# Shaping a nanobody against a fish cystatin

The target is a cystatin from carp-like fish (Cyprinoidei), and the site poses a mixed chemical problem. Acidic side chains lie close to prolines, aliphatic residues and a tyrosine, spread over a helix, strands and loops. A binder has to cover the nonpolar surface without stripping water from polar groups and leaving them unpaired.

Target sequence: MNTEMLKCGEWTPEEPITPEEEDICLKMKSDIEKKAGVTFKAYIPLSFRTQLVSGTNHLVKVYVGVGVCVHAMIYEALPCSGRKMTVTGVQHPKIACEPLIPFGH

Starting nanobody (VHH) sequence: QLQLVESGGGLVQPGGSLRLSCEASGSTSSIIIEAWYRQAPGKQRELVAIILIDGVTDYADSVKGRFTISRDNAKNTVYLQMNSLRPEDTAIYYCAATREGQRITNPHWGKGTPVTVSS

Predicted structure:
């Protein structure tokens, strides 16, 4: 994907988890586990960043125990496309206090 | 049945320090997350510091290096040590606790303790 097509919006600052973002993290748990290659026994959403594109990218920080987080990129399609959500990337393991830094193209 | 009572707020000059306390009573055995939030006039309540049951902590960027969250399990008390206070730290500070199975964004809340940083 050409990065120029994805430059229409800036990433928000890292913000503490909200009810809407917590719902997304919980709904996408199994997909995040598949990309990370592990099943998480602890799963505590902590924070997020968003970017408006043709839809929304959600970059989320989830605590998964033993001082470790997973950072996940979740694409949410527009409502006219049924708001389908796709985990497009994961970074695991991350140290729990590591900041959310956008990744991918 | 869970109750959270904050104390230690007050008026302090810039550069000063305060230590907030949050004592939990009642049904405390299933608490897995404790946190401090703050709400300045006209702003949304924001997370300041969090401590997980295994001792992992995290902080909002605006307070990192100045604030320290800690817990005394014997006293069911969580502390927020606030150093190098600034006028922008002025807010009502709330203790929050999350039980196993609860949403982190729908915790049990304390009543709040006001902190004013002013010369």
């Amino acid at each position: 994907m050409n990065t120029e097509m994805l430059k229409c919006g800036e990433w928000t600052p890292e913000e503490p988890i909200t009810p809407e973002e917590e719902d997304i993290c919980l709904k996408m748990k199994s997909d995040i586990e598949k990309k990370a290659g592990v099943t998480f026994k602890a799963y505590i959403p902590l924070s997020f960043r968003t970017q408006l594109v043709s839809g929304t990218n959600h970059l989320v920080k989830v605590y998964v125990g033993v001082g470790v987080c997973v950072h996940a990129m979740i694409y949410e399609a527009l409502p006219c496309s049924g708001r389908k959500m796709t985990v497009t990337g994961v970074q695991h393991p991350k140290i729990a206090c590591e900041p959310l830094i956008p990744f991918g193209h | 049945q869970l109750q959270l009572v904050e104390s230690g707020g007050g008026l302090v000059q810039p550069g000063g320090s305060l230590r907030l306390s949050c004592e939990a009573s009642g049904s405390t055995s299933s608490i897995i997350i404790e946190a401090w939030y703050r709400q300045a006039p006209g702003k949304q309540r924001e997370l300041v510091a969090i401590i997980l049951i295994d001792g992992v902590t995290d902080y909002a960027d605006s307070v990192k290096g100045r604030f320290t969250i800690s817990r005394d399990n014997a006293k069911n008390t969580v502390y927020l040590q606030m150093n190098s206070l600034r006028p922008e730290d002025t807010a009502i500070y709330y203790c929050a606790a999350t039980r196993e199975g609860q949403r982190i964004t729908n915790p049990h809340w304390g009543k709040g303790t006001p902190v004013t940083v002013s010369s």

All structures and binding outcomes here come from computed models of the complex, and none is measured. Numbering runs sequentially along each chain and follows no antibody scheme.

At the start, the binder's CDR3 residues R103, I104 and T105 gather around target E22 on the helix. Binder L52, D54 and V56 in CDR2 meet target Y63, while binder D58 pairs with target K61. Binder I33 rests on target I44, and binder L47 on target P16. Every substitution is made in the binder and compared with the incumbent, the best design so far.

## 1. R103Y

Replacing this CDR3 arginine with tyrosine puts the mutant far behind the start in the prediction. R103 forms salt bridges with target E22 and D23 and lies against E22 and L26. The mutant cannot be placed reliably on the target, so there are no new contacts to read. Losing a positive charge beside an acidic helix is a plausible cause.

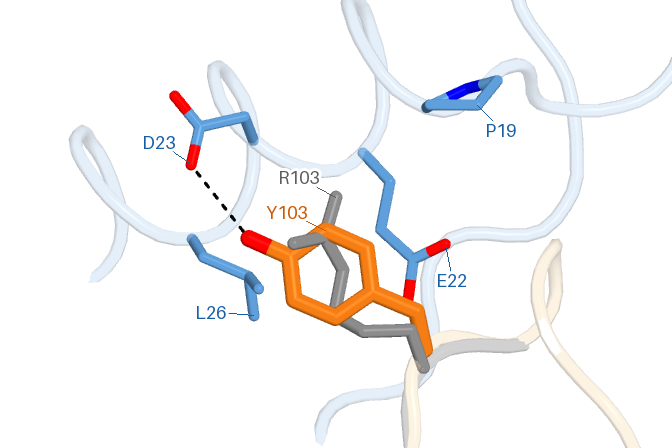
R103Y beside target P19, E22, D23 and L26, with the old side chain in gray, the new one in orange and target residues in blue. The close-ups each come from a single predicted structure, whose polar contacts are dashed; the text goes by what most predictions agree on, which may be fewer bonds.

## 2. I53Y

With tyrosine at CDR2 position 53, the mutant comes out ahead in the prediction and becomes the incumbent. I53 has no consistent partner, whereas Y53 reaches target I44 and Y63. The larger ring probably helps by covering strand surface that isoleucine misses. Binder I104 also trades its contact with target I17 for I44 and P45.

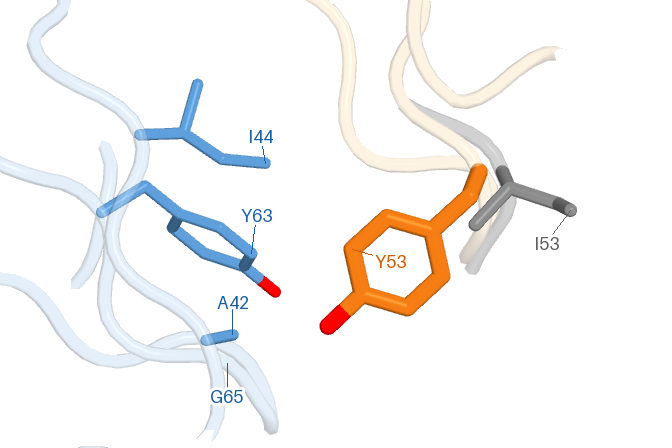
I53Y with target A42, I44, Y63 and G65.

## 3. R103Y

Made on the Y53 background, R103Y falls behind in the prediction, so arginine stays. This time the contacts can be read: Y103 still lies against target E22 and L26 and hydrogen-bonds to D23. It lacks the salt bridges, however, and the hydrogen bond that the incumbent's arginine makes to the backbone of target P19. A neutral donor appears to be an incomplete substitute for the charged guanidinium group.

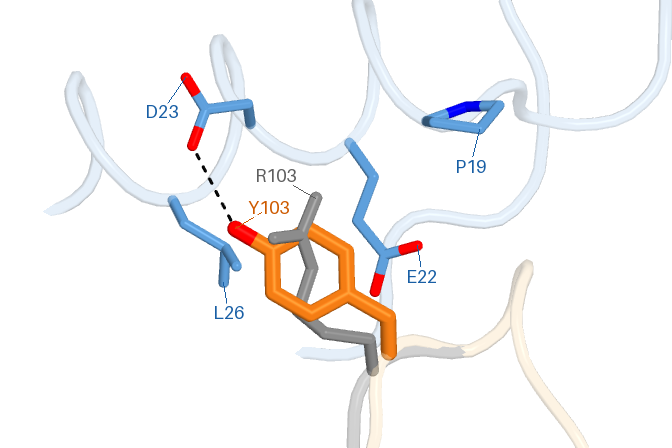
R103Y on the Y53 background, with target P19, E22, D23 and L26.

## 4. I104V

Shortening CDR3 residue I104 to valine moves the design ahead in the prediction, and V104 is carried forward. The backbone hydrogen bond to target E22 survives, while the packing switches from target I44 and P45 to I17 and E22. Valine keeps the branched, nonpolar character with one carbon fewer, which may seat the loop more comfortably against the helix.

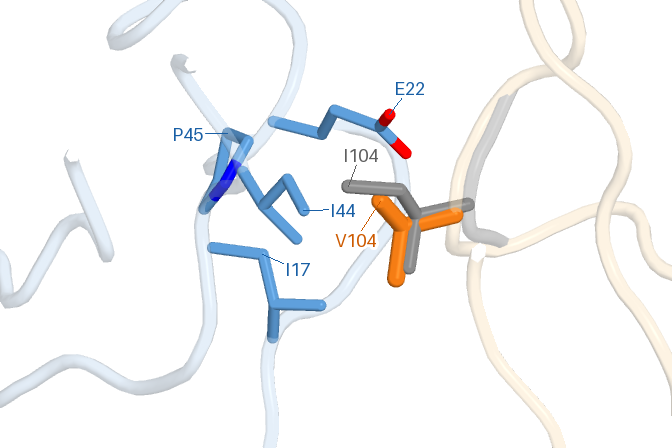
I104V among target I17, E22, I44 and P45.

## 5. D58V

D58V, in CDR2, comes out ahead in the prediction and joins the incumbent. By this stage D58 no longer holds its starting salt bridge to target K61, and V58 has no persistent partner either, so direct contacts do not explain the gain. One possibility is that removing an unpaired charge near the interface lowers the cost of shedding water.

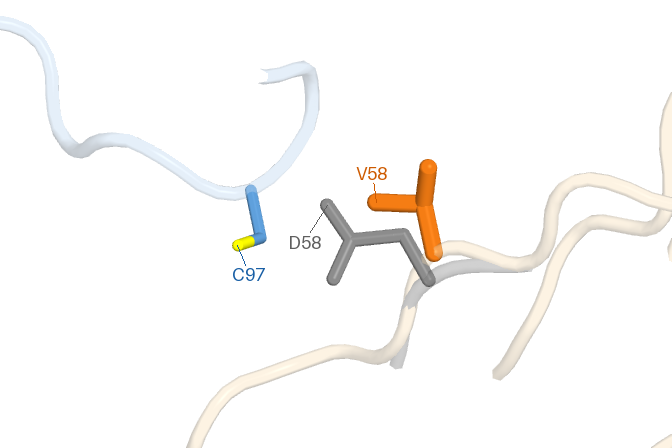
D58V with target C97.

## 6. T105Y

Tyrosine in place of CDR3 residue T105 leaves the mutant far behind in the prediction. Both residues touch target I17, T18, P19 and E22, and both make a backbone hydrogen bond to E22. What disappears is threonine's side-chain hydrogen bond to E22. Tyrosine also has a hydroxyl, but presumably carries it too far out to serve the same partner.

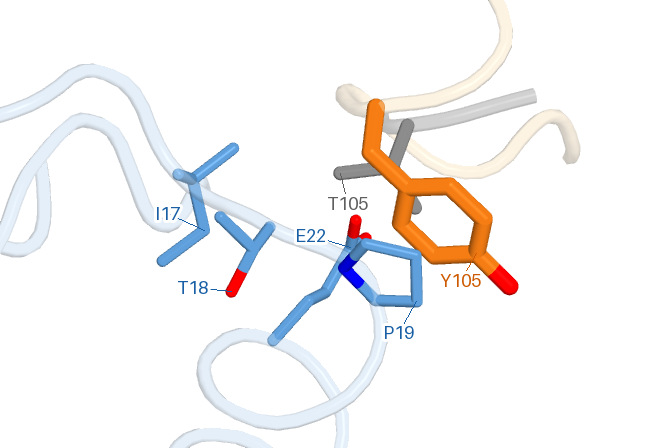
T105Y against target I17, T18, P19 and E22.

## 7. V104N

The prediction places V104N behind the incumbent. N104 keeps the backbone hydrogen bond and packing with target E22 and adds a hydrogen bond to the backbone of target P45, but it loses valine's contact with target I17. The added bond apparently does not repay putting a polar amide in a partly nonpolar spot.

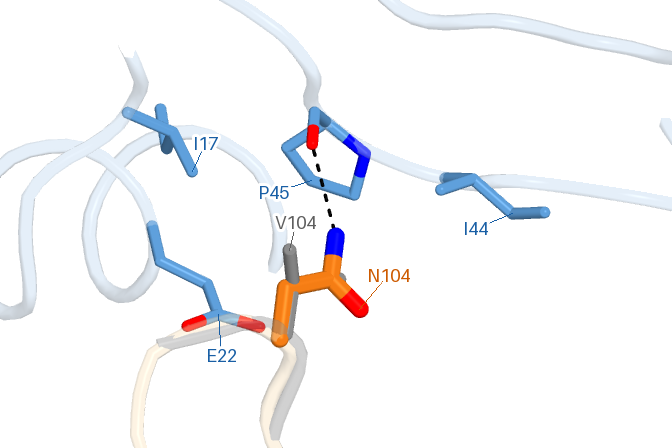
V104N near target I17, E22, I44 and P45.

## 8. V104K

Lysine at the same position also trails in the prediction, and V104 remains. K104 retains contact with target I17 and the backbone bond to E22, but no longer packs against E22. Next door, binder R103 loses its salt bridge to target E22 and its bond to the P19 backbone. A long, positive side chain here seems to disturb the arginine already serving the acidic helix.

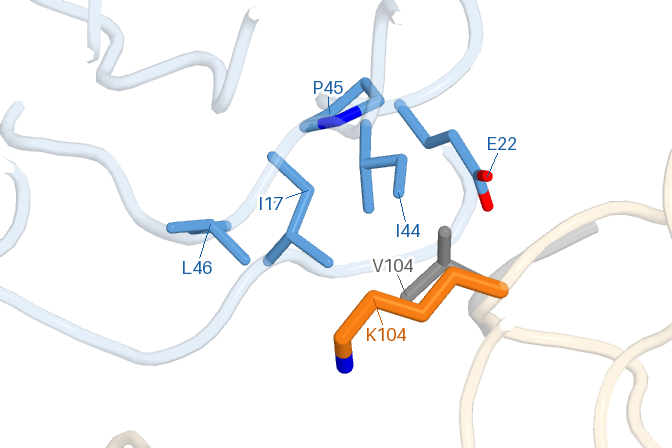
V104K with target I17, E22, I44, P45 and L46.

## 9. D54N

Swapping the CDR2 aspartate at 54 for asparagine brings the mutant out ahead in the prediction, making it the incumbent. N54 keeps the hydrogen bond to target Y63, though it no longer packs against that residue.

The binder also shifts on the target. Its L52, V56 and V58 gain contacts with target L46, A96 and P16, respectively, while its Y53, V56 and T105 give up packing against target I44, Y63 and E22. The gain may reflect the removed charge, the new seating or both.

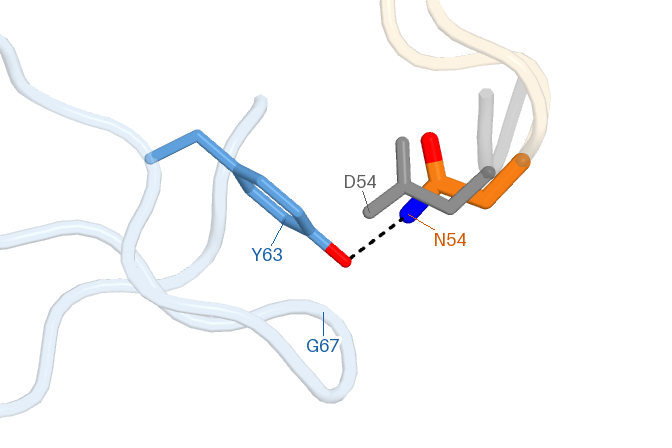
D54N near target Y63 and G67, with the old binder laid onto the new pose.

## 10. T105A

Trimming T105 to alanine drops the design far behind in the prediction. A105 still touches target I17, T18 and P19 and keeps the backbone bond to E22, but has no hydroxyl to offer that glutamate. The pose changes too: binder Y37 gains target P16, binder V56 moves from target A96 to Y63, and binder L52 and Y53 lose their packing on target L46 and Y63, respectively. As with tyrosine, the missing side-chain hydrogen bond is the likely problem.

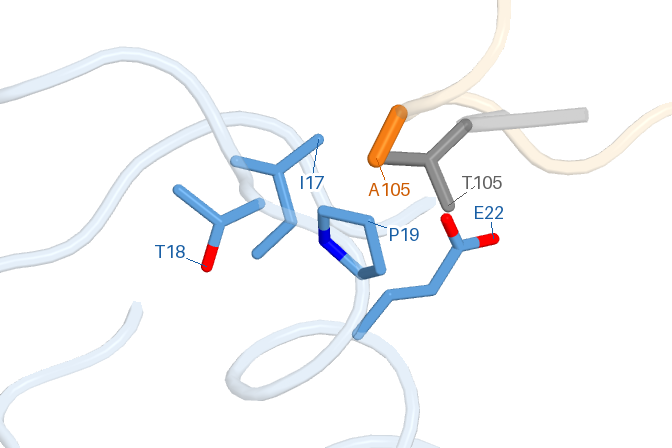
T105A beside target I17, T18, P19 and E22.

## 11. Y59D

Y59D, in CDR2, finishes about level in the prediction, so the incumbent keeps Y59. Either side chain only grazes target E14 and P16, which may be why such a large chemical change matters so little. Nearby, binder I50 picks up target L46, and binder V58 exchanges target L46 for S47.

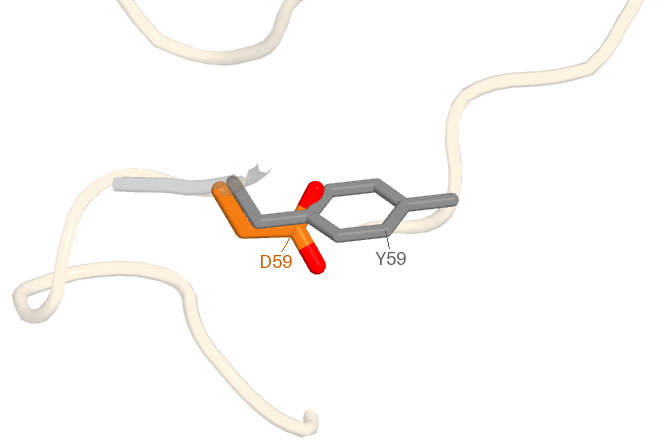
Y59D, with no target residue close enough to be drawn.

## 12. I33V

Valine at CDR1 position 33 makes no clear difference in the prediction and is not adopted. I33 rests against target I44, which the shorter V33 hardly reaches. Binder R103 also loses its salt bridge to target E22, and binder V104 its packing there. These losses would suggest a penalty, so the contacts do not account for the tie.

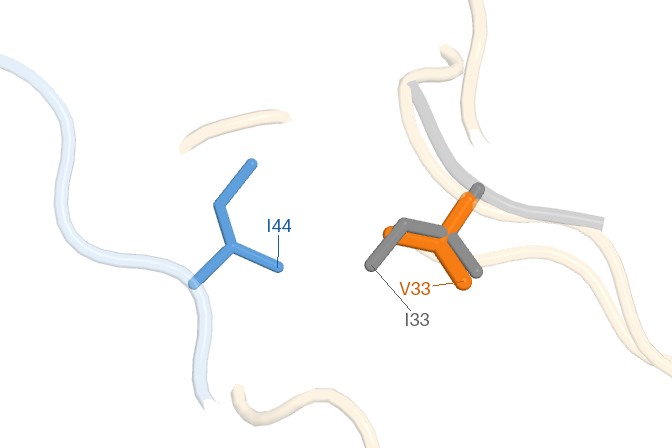
I33V next to target I44.

## 13. V56T

The CDR2 mutant V56T runs roughly even with the incumbent in the prediction, and valine stays. T56 touches target A96 just as V56 does, and binder N54 gains packing against target Y63. The two side chains have nearly the same shape, and this spot seems indifferent to a hydroxyl replacing a methyl.

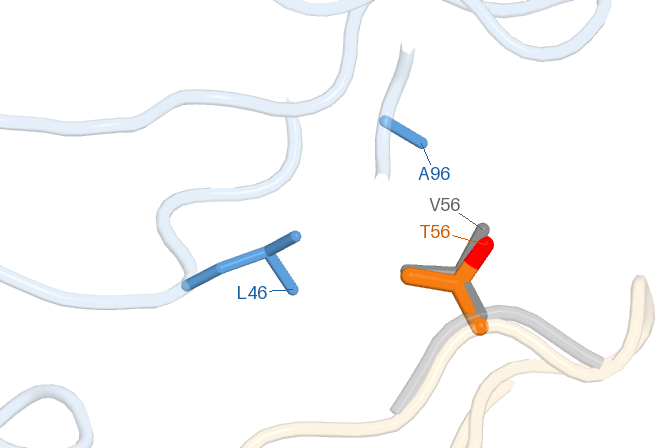
V56T with target L46 and A96.

## 14. T105N

With asparagine at 105, the mutant lands far behind in the prediction. No dependable binding pose emerges, so nothing can be compared with threonine's contacts on target I17, T18, P19 and E22. Asparagine can donate hydrogen bonds, which suggests that polarity alone is not enough and that threonine's shape and hydroxyl placement matter.

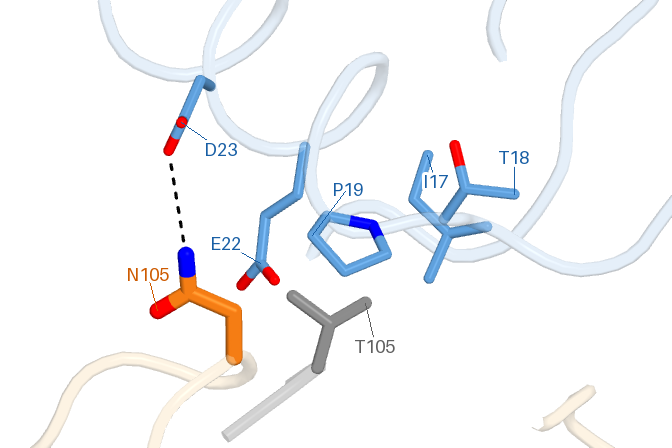
T105N with target I17, T18, P19, E22 and D23.

## 15. Y53H

Histidine at 53 comes out about level in the prediction, leaving Y53 in place. In the incumbent, Y53 both packs against and hydrogen-bonds to target Y63, while H53 makes no lasting contact. The contacts do not explain why this costs so little, and the tie cautions against treating the tyrosine as essential.

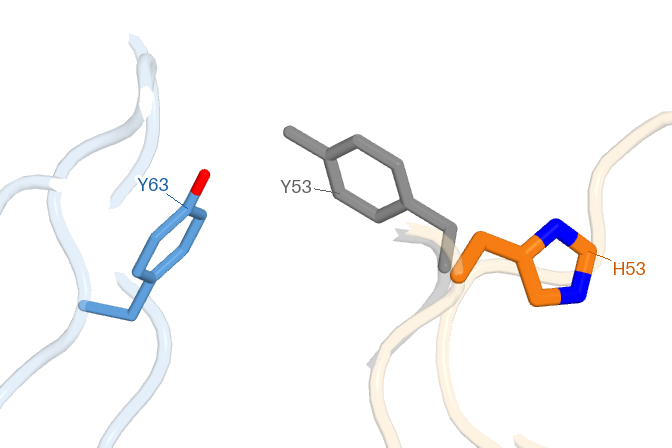
Y53H beside target Y63.

## 16. I50W

Enlarging CDR2 residue I50 to tryptophan sends the mutant far behind in the prediction. I50 only skims target P16, I17 and L46, whereas W50 presses against I17 and L46. Meanwhile, binder V58 loses target P16, and framework residue D61 loses its packing on target P13 and its backbone hydrogen bond to E15. The bulky indole probably props that edge of the binder away from the target loop.

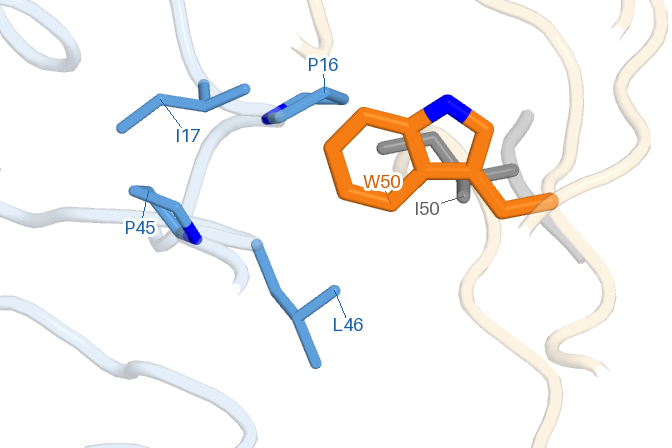
I50W among target P16, I17, P45 and L46.

## The final design and what this target wants

The best design overall is mutant 9, which carries I53Y, D54N, D58V and I104V. It comes out far ahead of the start in the prediction, with a confidently modelled interface.

Final sequence: QLQLVESGGGLVQPGGSLRLSCEASGSTSSIIIEAWYRQAPGKQRELVAIILYNGVTVYADSVKGRFTISRDNAKNTVYLQMNSLRPEDTAIYYCAATREGQRVTNPHWGKGTPVTVSS

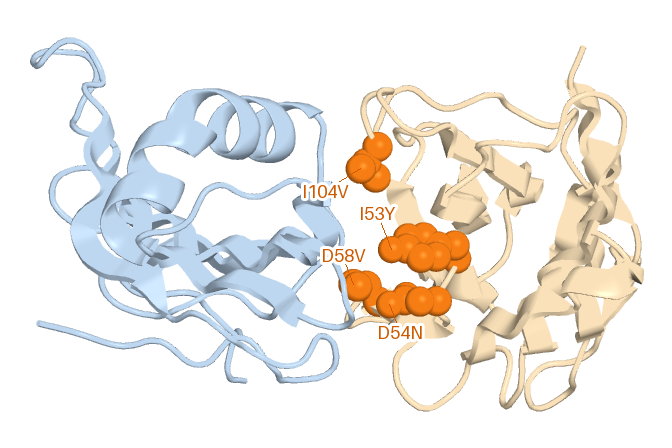
The whole final complex, with the target in pale blue, the binder in pale orange and the side chains that differ from the start as orange spheres.

The predictions favor a CDR3 closely matched to the target's acidic helix. That means arginine at binder position 103 to pair with target E22 and D23, a compact nonpolar valine at 104 against target I17, and threonine at 105 to hydrogen-bond with target E22. Every replacement tried at 105 carries a large predicted cost.

In CDR2, they favor neutral residues over aspartate: asparagine at 54 facing target Y63, and valine at 58 near target P16 and L46. Tyrosine is preferred to isoleucine at 53, though histidine does about as well in the final background. Binder positions 33, 56 and 59 tolerate the substitutions tried.

The predictions argue against trading the arginine at 103 for tyrosine, placing a polar or charged side chain at 104, or adding tryptophan's bulk at 50. On this surface, a new contact appears to be worth little if it dislodges the ones around it.